# A minibinder against a Bacillota GP-PDE domain-containing protein

A phenylalanine on one of the target's helices was the landmark of this site, ringed by side chains of the 64-residue starting minibinder. The target was a GP-PDE domain-containing protein from a Bacillota bacterium. Every structure and ranking here came from a computational prediction of the interface, and none was measured.

Target sequence: MASAMSAGIASCCLTCYWVFEQAVRFGADMIELDVHGSRDGNLVVIHDSMTMRTARGNAQGAVADLTLEQLKTLDVGVWKGPQFAGERIPTLDEVLTAFRGRAVVLIELKARGIEERVAQIIHDTGMEDGVVLQSFDAESMRIMRGLLPEVRGK

Starting binder: EIEIELFDYSEKIPLRPFKIGSKPIIIIEAPLSYLSEEEKKEVKSLVEKFKKKGYLVLIEAIDQ

Predicted starting complex, target first:
Amino acid sequence: MASAMSAGIASCCLTCYWVFEQAVRFGADMIELDVHGSRDGNLVVIHDSMTMRTARGNAQGAVADLTLEQLKTLDVGVWKGPQFAGERIPTLDEVLTAFRGRAVVLIELKARGIEERVAQIIHDTGMEDGVVLQSFDAESMRIMRGLLPEVRGK
Amino acid sequence: EIEIELFDYSEKIPLRPFKIGSKPIIIIEAPLSYLSEEEKKEVKSLVEKFKKKGYLVLIEAIDQ
């Protein structure tokens, strides 16, 4: 059985951005990621709200207008160079699972109405002590403080 | 609050101070996919420098 380590970049080779793994390899204590909601209610890790700048494939558009299945067909590495080809948009639970115990994850909420799902994923992955929450939307932070009062936020 | 030395406008890697509770954090912004070998050494050196100063180090990839 191949393990996640056989891919050379643990969880990143399977489901997440190469850059998070590199940050940890440089010795970082923390990584930062942005979360958007898909059309079908999944939480995905991608910087832009639109796919066109960094993703290649047929299912293009606003992240909020695409299902997780559609988003998972996209290559989000090849825009940086052919050596990065084959990377897939990870879900939040994939990244939290991959970096649990390896880094504190600063999660920036980039969409409205995802707060309960973010809280559930943090709970399901056991990452209440391993995350910091951030949003420029004060209402999102108010909601998150109610859902996860022991998790640090900004 | 600890003041952070900024390197940005002298061609150095951007640094931003940040604080969560009482813990000081330094944010290093870097285009991780595009670093030269010299820039990789600089990032690693900055990480070590700030960890020795008692900071938690966050690396923010700007090439995402």

That phenylalanine, target F26, lay against the binder's helix, the loop before it and the third strand. The same strand paired its backbone with target D29 and M30, while the loop reached target K80 and F84. Below, target residues are labelled as such, and all others belong to the binder.

## The helix and the strands

The first candidate carried V43L, where valine rested on target F26, and L58Y, where leucine lay across target M30, I31 and E32. It ranked far worse than the starting design. No reliable placement of the binder emerged, perhaps because one or both larger side chains did not fit.

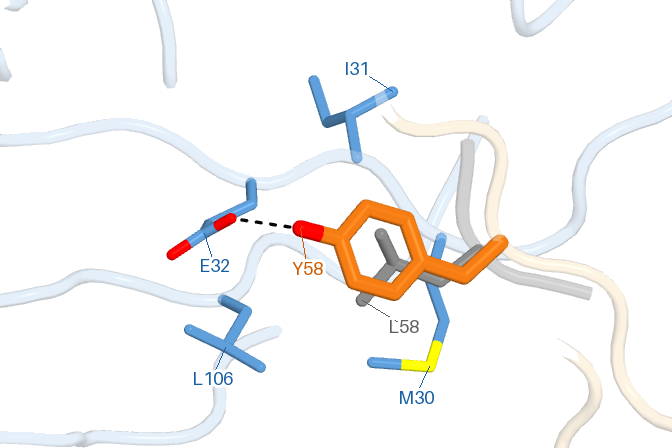
L58Y beside target M30, I31, E32 and L106, with the old side chain in gray, the new one in orange and target residues in blue. The close-ups each come from a single predicted structure, whose polar contacts are dashed; a bond that most other predictions lack is treated as absent in the text.

E11G, F18E and K44R came next. E11 had no stable partner, F18 touched target K154, and K44 touched target F26. The candidate ranked worse. R44 kept its contact, but E18 found none, the binder shifted, and Q64 lost its backbone hydrogen bond to target R53. No single mutation could be blamed.

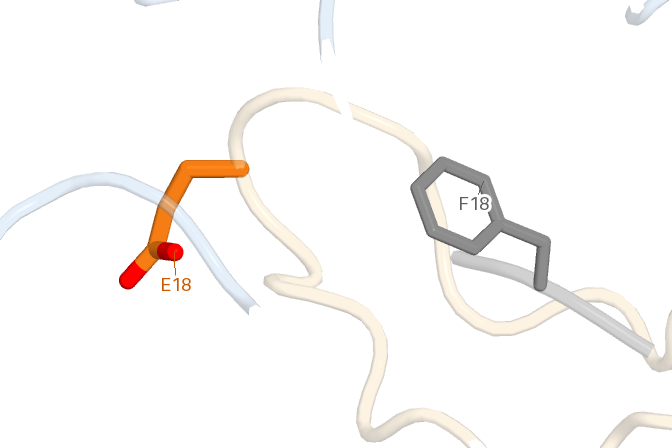
F18E, with the old binder laid onto the new pose and no target residue near enough to draw.

Y55K and D63P altered loop residues that only grazed the target, Y55 at target D29 and D63 at target V19, W79 and K80. This pair ranked far worse. The binder's position became uncertain, so no contacts explained the result, though proline may have restricted the backbone just past the paired strand.

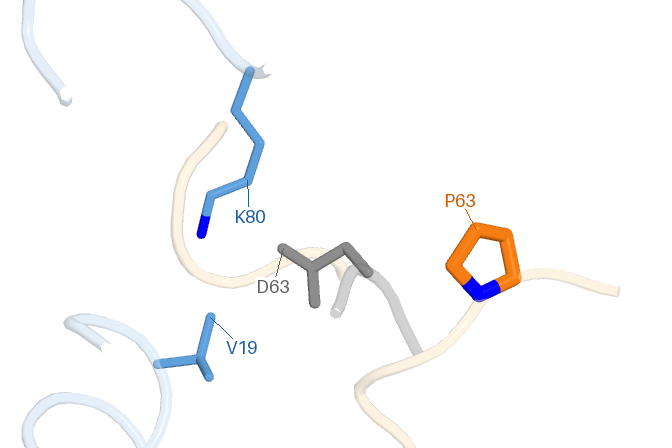
D63P near target V19 and K80, with the variant laid onto the earlier design's pose.

## The loops facing target W79 and K80

P14N, S33Y and D63E were tried together. P14 had no lasting contact, S33 hydrogen-bonded to target K80 and touched target F84, and D63 sat at the fringe. The candidate ranked better and became the current lead, carrying all three mutations forward.

In a shifted pose, Y33 spread over target L14, W18, V19, K80 and F84, while E63 formed a salt bridge with target R53 and leaned on target W79. N14 stayed free, and L32 and L35 gave up some packing. The aromatic ring probably covered this largely nonpolar patch better than serine, and the longer acid reached further, but their effects were not separated.

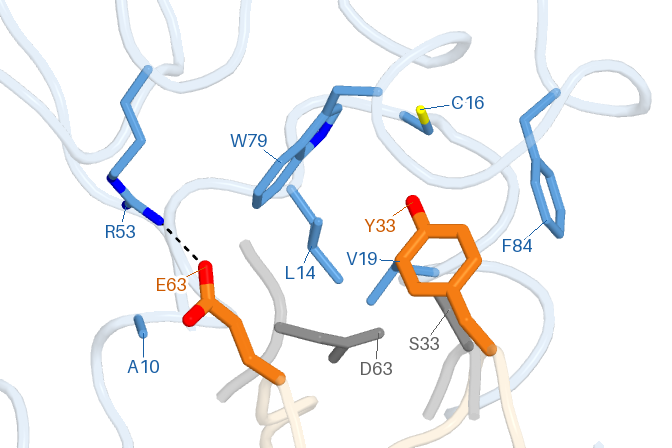
S33Y and D63E among target A10, L14, C16, V19, R53, W79 and F84.

## The strand pairing and the surface around target F26

V47F replaced a valine against target F26 and G27, and K51L replaced a lysine that bonded to the target G27 backbone and paired with target D29. The result ranked far worse than the current lead. The complex could not be modelled with confidence. Leucine could make neither polar interaction, and phenylalanine may have crowded the helix face.

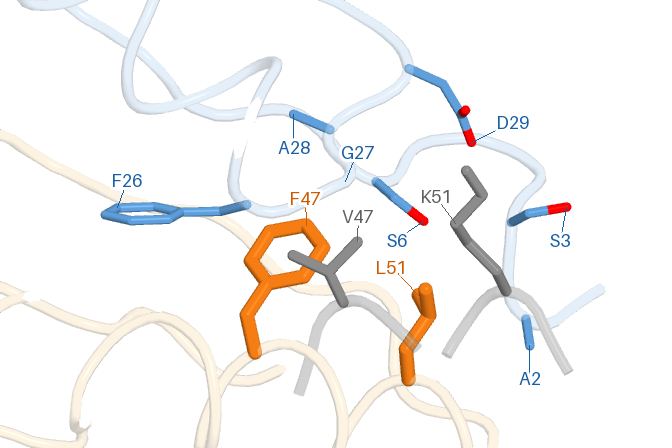
V47F and K51L with target A2, S3, S6, F26, G27, A28 and D29.

Another candidate combined F18E, K19E and I62V. F18 rested on target K154, K19 brushed it, and I62 had no regular partner. The ranking was about the same, and the lead was kept. E18 now made a salt bridge with target K154, plausibly offsetting the lost ring contact, while E19 and V62 remained marginal.

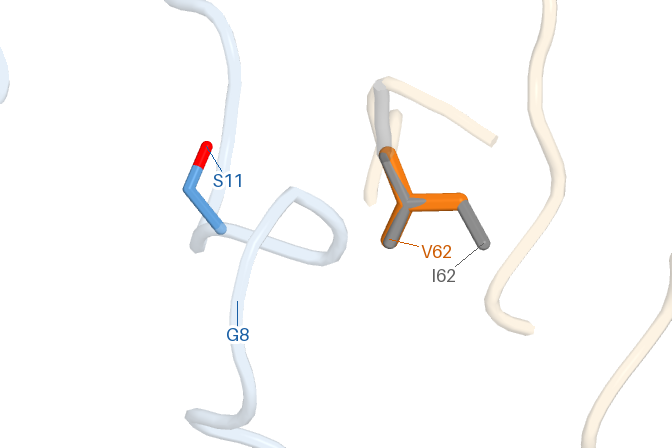
I62V near target G8 and S11.

L58I changed the leucine lying along the target's strand, alongside E29T and I62L at positions without stable contacts. Together they ranked far worse. I58 reached only target M30, I25 lost that same residue, and I20 lost target R152, although new hydrogen bonds formed to target K80. Branching close to the backbone may have suited this surface less well than leucine's shape.

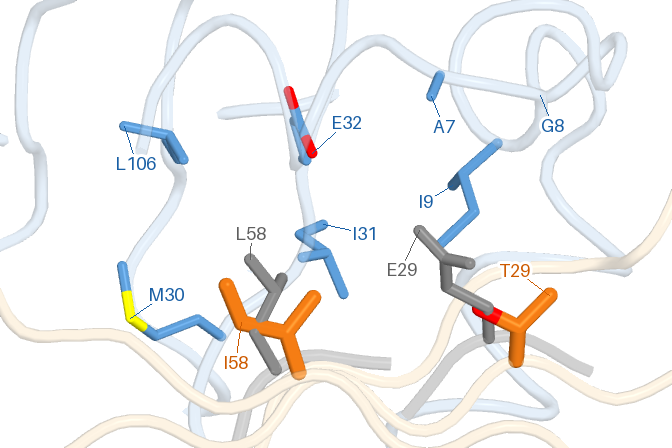
L58I and E29T with target A7, G8, I9, M30, I31, E32 and L106.

K40M and A61H changed residues touching target F26 and V19, respectively. A worse ranking followed. Both contacts persisted, but L32 left target F26 and E63 lost its salt bridge with target R53. The bulkier histidine may have nudged the neighbouring loops.

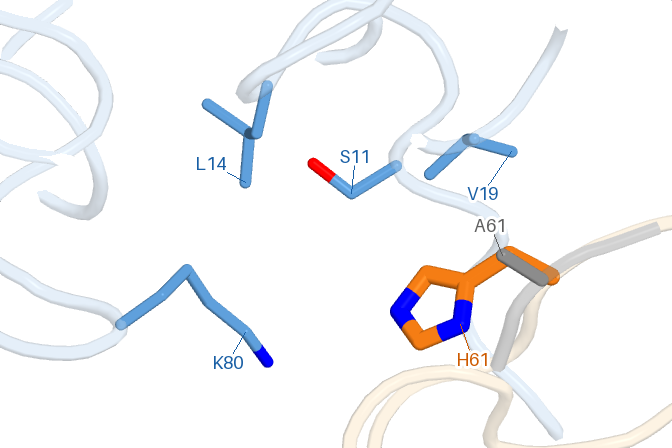
A61H among target S11, L14, V19 and K80.

V43I and K44R modified adjacent helix residues, both against target F26. This candidate ranked better, and both mutations passed into the current lead. Each kept its contact, L35 returned to target F26, and Y34 gained a hydrogen bond to the target K80 backbone. Slightly larger side chains may have fitted the ring more snugly. K44R had also appeared in a candidate that ranked worse, and neither mutation was tested alone.

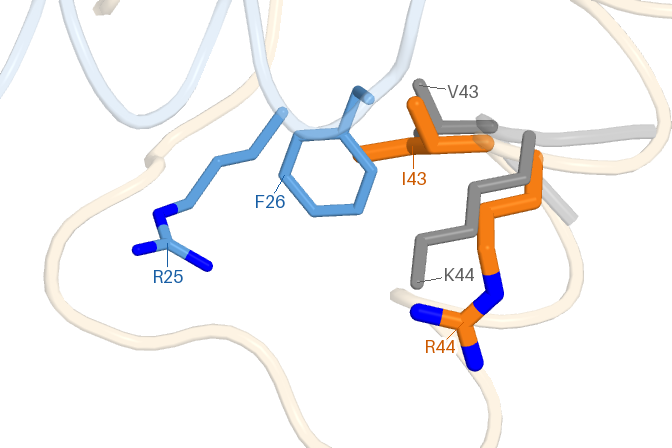
K44R and V43I beside target R25 and F26.

## The first strand and the rim

E5I and G21A affected loop residues with no consistent hold on the target. The pair ranked far worse than the new lead. Neither replacement made a stable contact, so the interface offered no explanation. One possibility was that the turn after I20 needed glycine's flexibility.

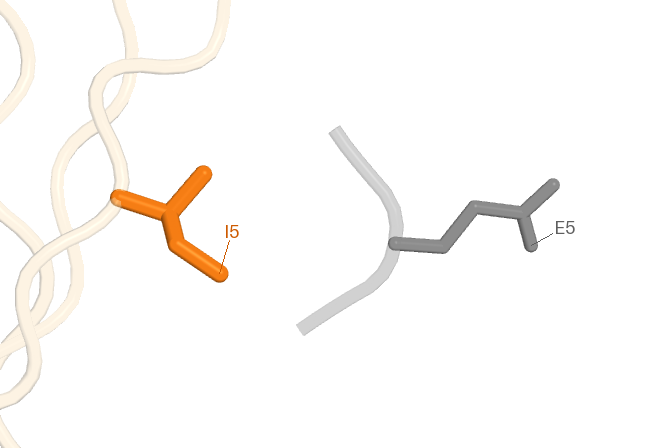
E5I, with the old binder laid onto the new pose and no target residue within drawing range.

R16Q changed an arginine that skimmed target M5 and I9, while L35A shortened a leucine on target F26. This ranked worse. Q16 merely brushed target S6, A35 lost contact, and Y34 traded packing on target K80 for contacts with target Q83. Thinner nonpolar cover over the phenylalanine was a likely cost.

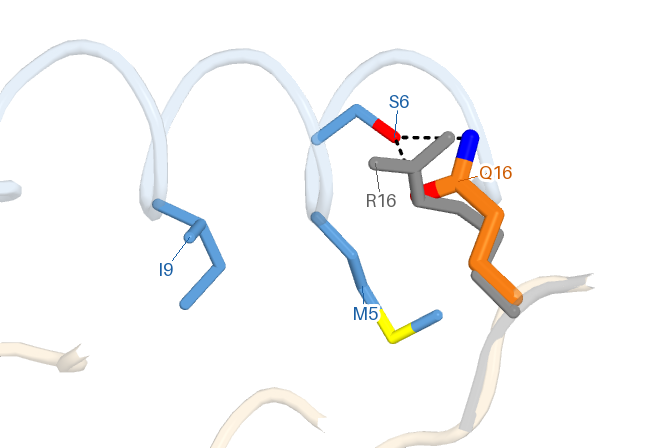
R16Q near target M5, S6 and I9.

F18R and E29R placed arginines where F18 had touched target M5 and K154 and E29 had touched target I9. The candidate ranked about level with the lead and was not adopted. The binder shifted, with R18 hydrogen-bonding to target Q134 and R29 to target S11. Polar contacts apparently could stand in for packing at this rim.

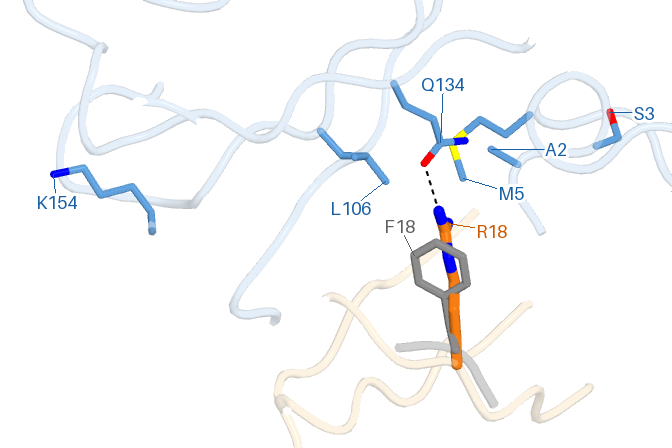
F18R with target A2, S3, M5, L106, Q134 and K154.

## The sheet and the C-terminal tail

K19S altered a lysine at the edge of target K154, and L58F enlarged the leucine on target M30 and E32. They ranked far worse. S19 made a backbone hydrogen bond to target K154 and F58 added target I31, but Y34 lost target K80 and E63 came off target W79. Tyrosine, isoleucine and phenylalanine at position 58 had now each accompanied a large drop, suggesting a preference for leucine, although other mutations were always present.

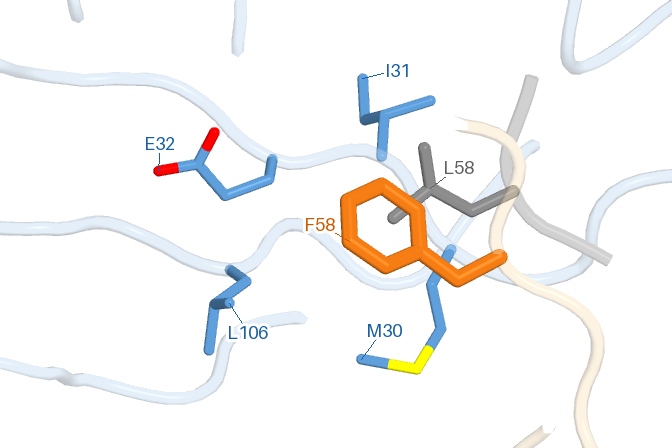
L58F against target M30, I31, E32 and L106.

L32K, A61I and E63Q formed one candidate. L32 touched target F26, A61 touched target V19, and E63 engaged target S11, R53, W79 and K80. Its rank was far worse. I61 kept its partner in a shifted pose, but K32 had none, Q63 only grazed target I9, and Y33 lost target F84. Losing nonpolar packing and a salt bridge together probably mattered, as might the added bulk at position 61.

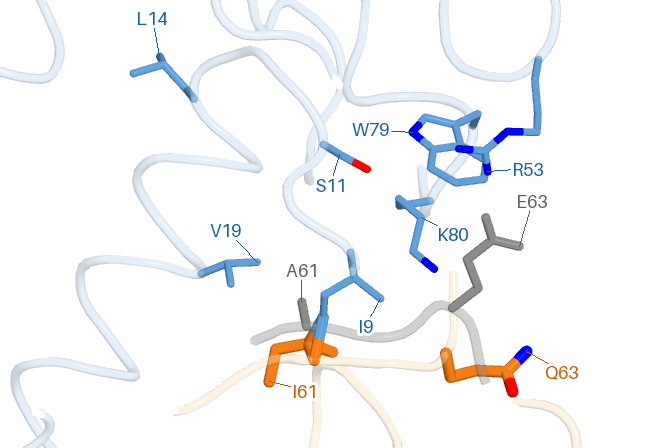
E63Q and A61I with target I9, S11, L14, V19, R53, W79 and K80.

F18E returned with E63D, replacing the ring on target M5 and K154 and shortening the acid paired with target R53. The ranking hardly moved, so the lead stood. E18 formed a salt bridge with target K154, while D63 stayed on target W79 and paired with target K80. An acid here seemed able to use either nearby positive charge.

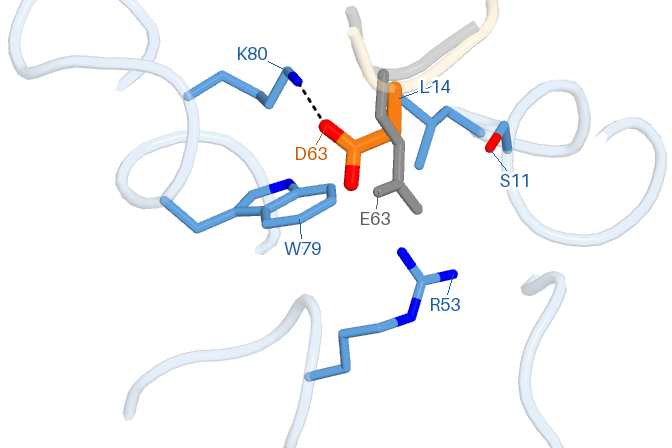
E63D among target S11, L14, R53, W79 and K80.

I20E and E29I changed an isoleucine against target V132 and R152 and a glutamate against target I9. The combination ranked far worse. I29 kept its contact, but E20 lost both partners and the binder moved. Even with an arginine nearby, this patch seemed to favor nonpolar packing over a charged group.

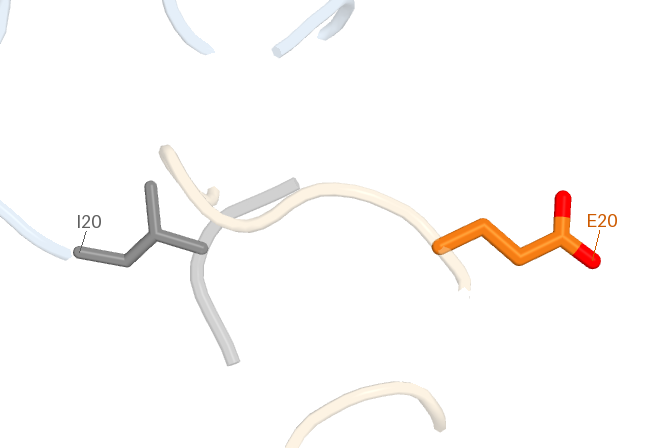
I20E, with the old binder laid onto the new pose and no target residue close enough to show.

R16Y accompanied E63Q, altering the arginine near target M5 and I9 and the glutamate that bridged to target R53. This candidate ranked worse. Y16 found no stable partner, and Q63 hydrogen-bonded to target R53 while keeping the backbone bond to target K80. A neutral amide was probably an incomplete substitute for the charge, consistent with the earlier E63Q candidate.

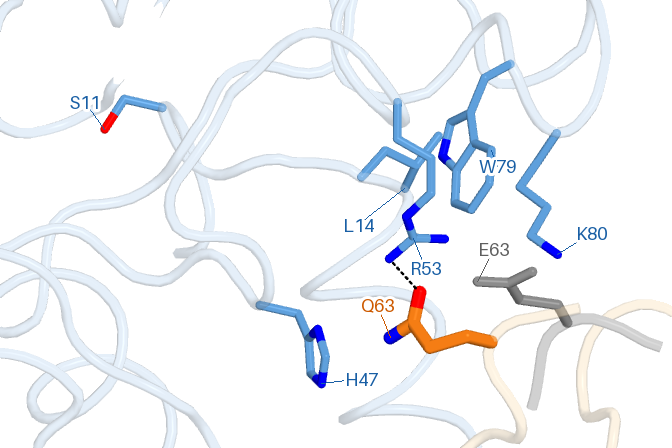
E63Q with target S11, L14, H47, R53, W79 and K80.

## The loop beside target W18 and V19

Y33S restored serine where tyrosine covered target W18, V19, K80 and F84, and L56F enlarged a leucine on target D29 and M30. The pair ranked worse. In a shifted pose, S33 retained only target W18 and F84, while F56 added target V104. The lost aromatic coverage probably outweighed the gains elsewhere.

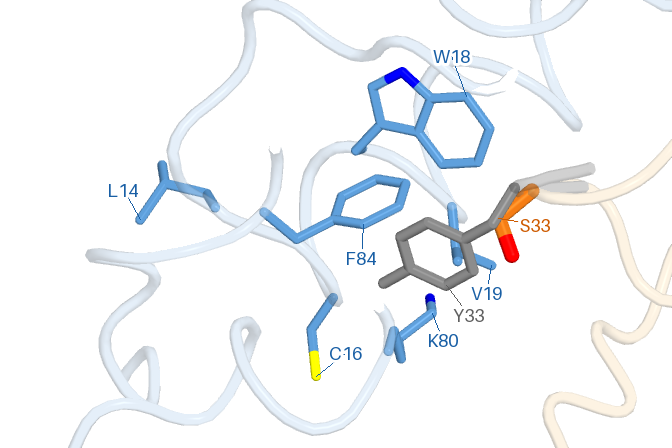
Y33S among target L14, C16, W18, V19, K80 and F84.

K19R, E29H and L32V changed residues that, respectively, brushed target K154, touched target I9 and rested on target F26. They ranked far worse. R19 stayed peripheral, H29 lost contact, and V32 lay against target W18 and Q22 instead. As with L32K, leaving the phenylalanine may have contributed.

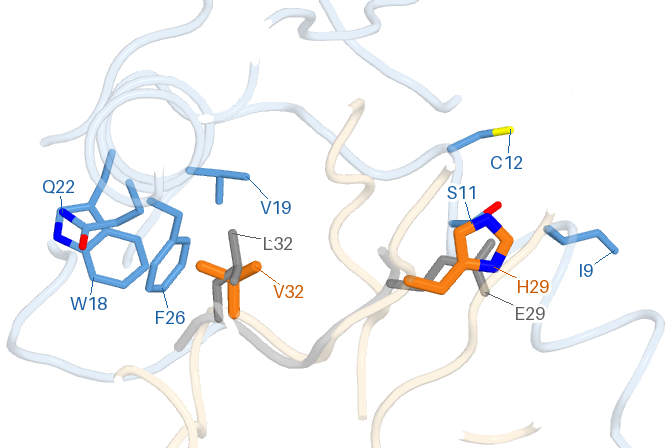
L32V and E29H with target I9, S11, C12, W18, V19, Q22 and F26.

## The whole interface

The best design overall was the lead carrying P14N, S33Y, V43I, K44R and D63E. It ranked far better than the start, and its interface was predicted with confidence.

Final binder: EIEIELFDYSEKINLRPFKIGSKPIIIIEAPLYYLSEEEKKEIRSLVEKFKKKGYLVLIEAIEQ

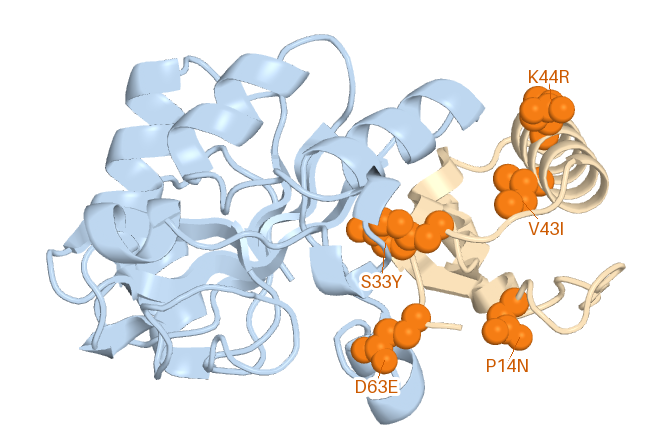
The final complex, with the target in pale blue, the binder in pale orange and side chains that differ from the start as orange spheres.

The predictions favored a close-fitting collar around target F26, built from leucines at 32 and 35, isoleucines at 43 and 59, and the long side chains of K40 and R44. Beside it, they favored backbone pairing between V57 and target D29 and M30, supported by leucine at 58, a compact V47 and a positive K51. Further out, the preferred features were tyrosine at 33 over target W18, V19 and F84, an acid at 63 near target R53 or K80, and a nonpolar residue at 20 on target V132. Position 18 accepted a ring or either charge when it found a partner.

Because mutations always came in groups, the things to avoid were also inferences. The predictions disfavored reshaping L58, adding bulk at 47 or 61, trimming the leucines around target F26, removing the charge at 51 or 63, and placing an acid at 20. Even loop positions without target contacts, such as 5 and 21, could not be assumed free to change.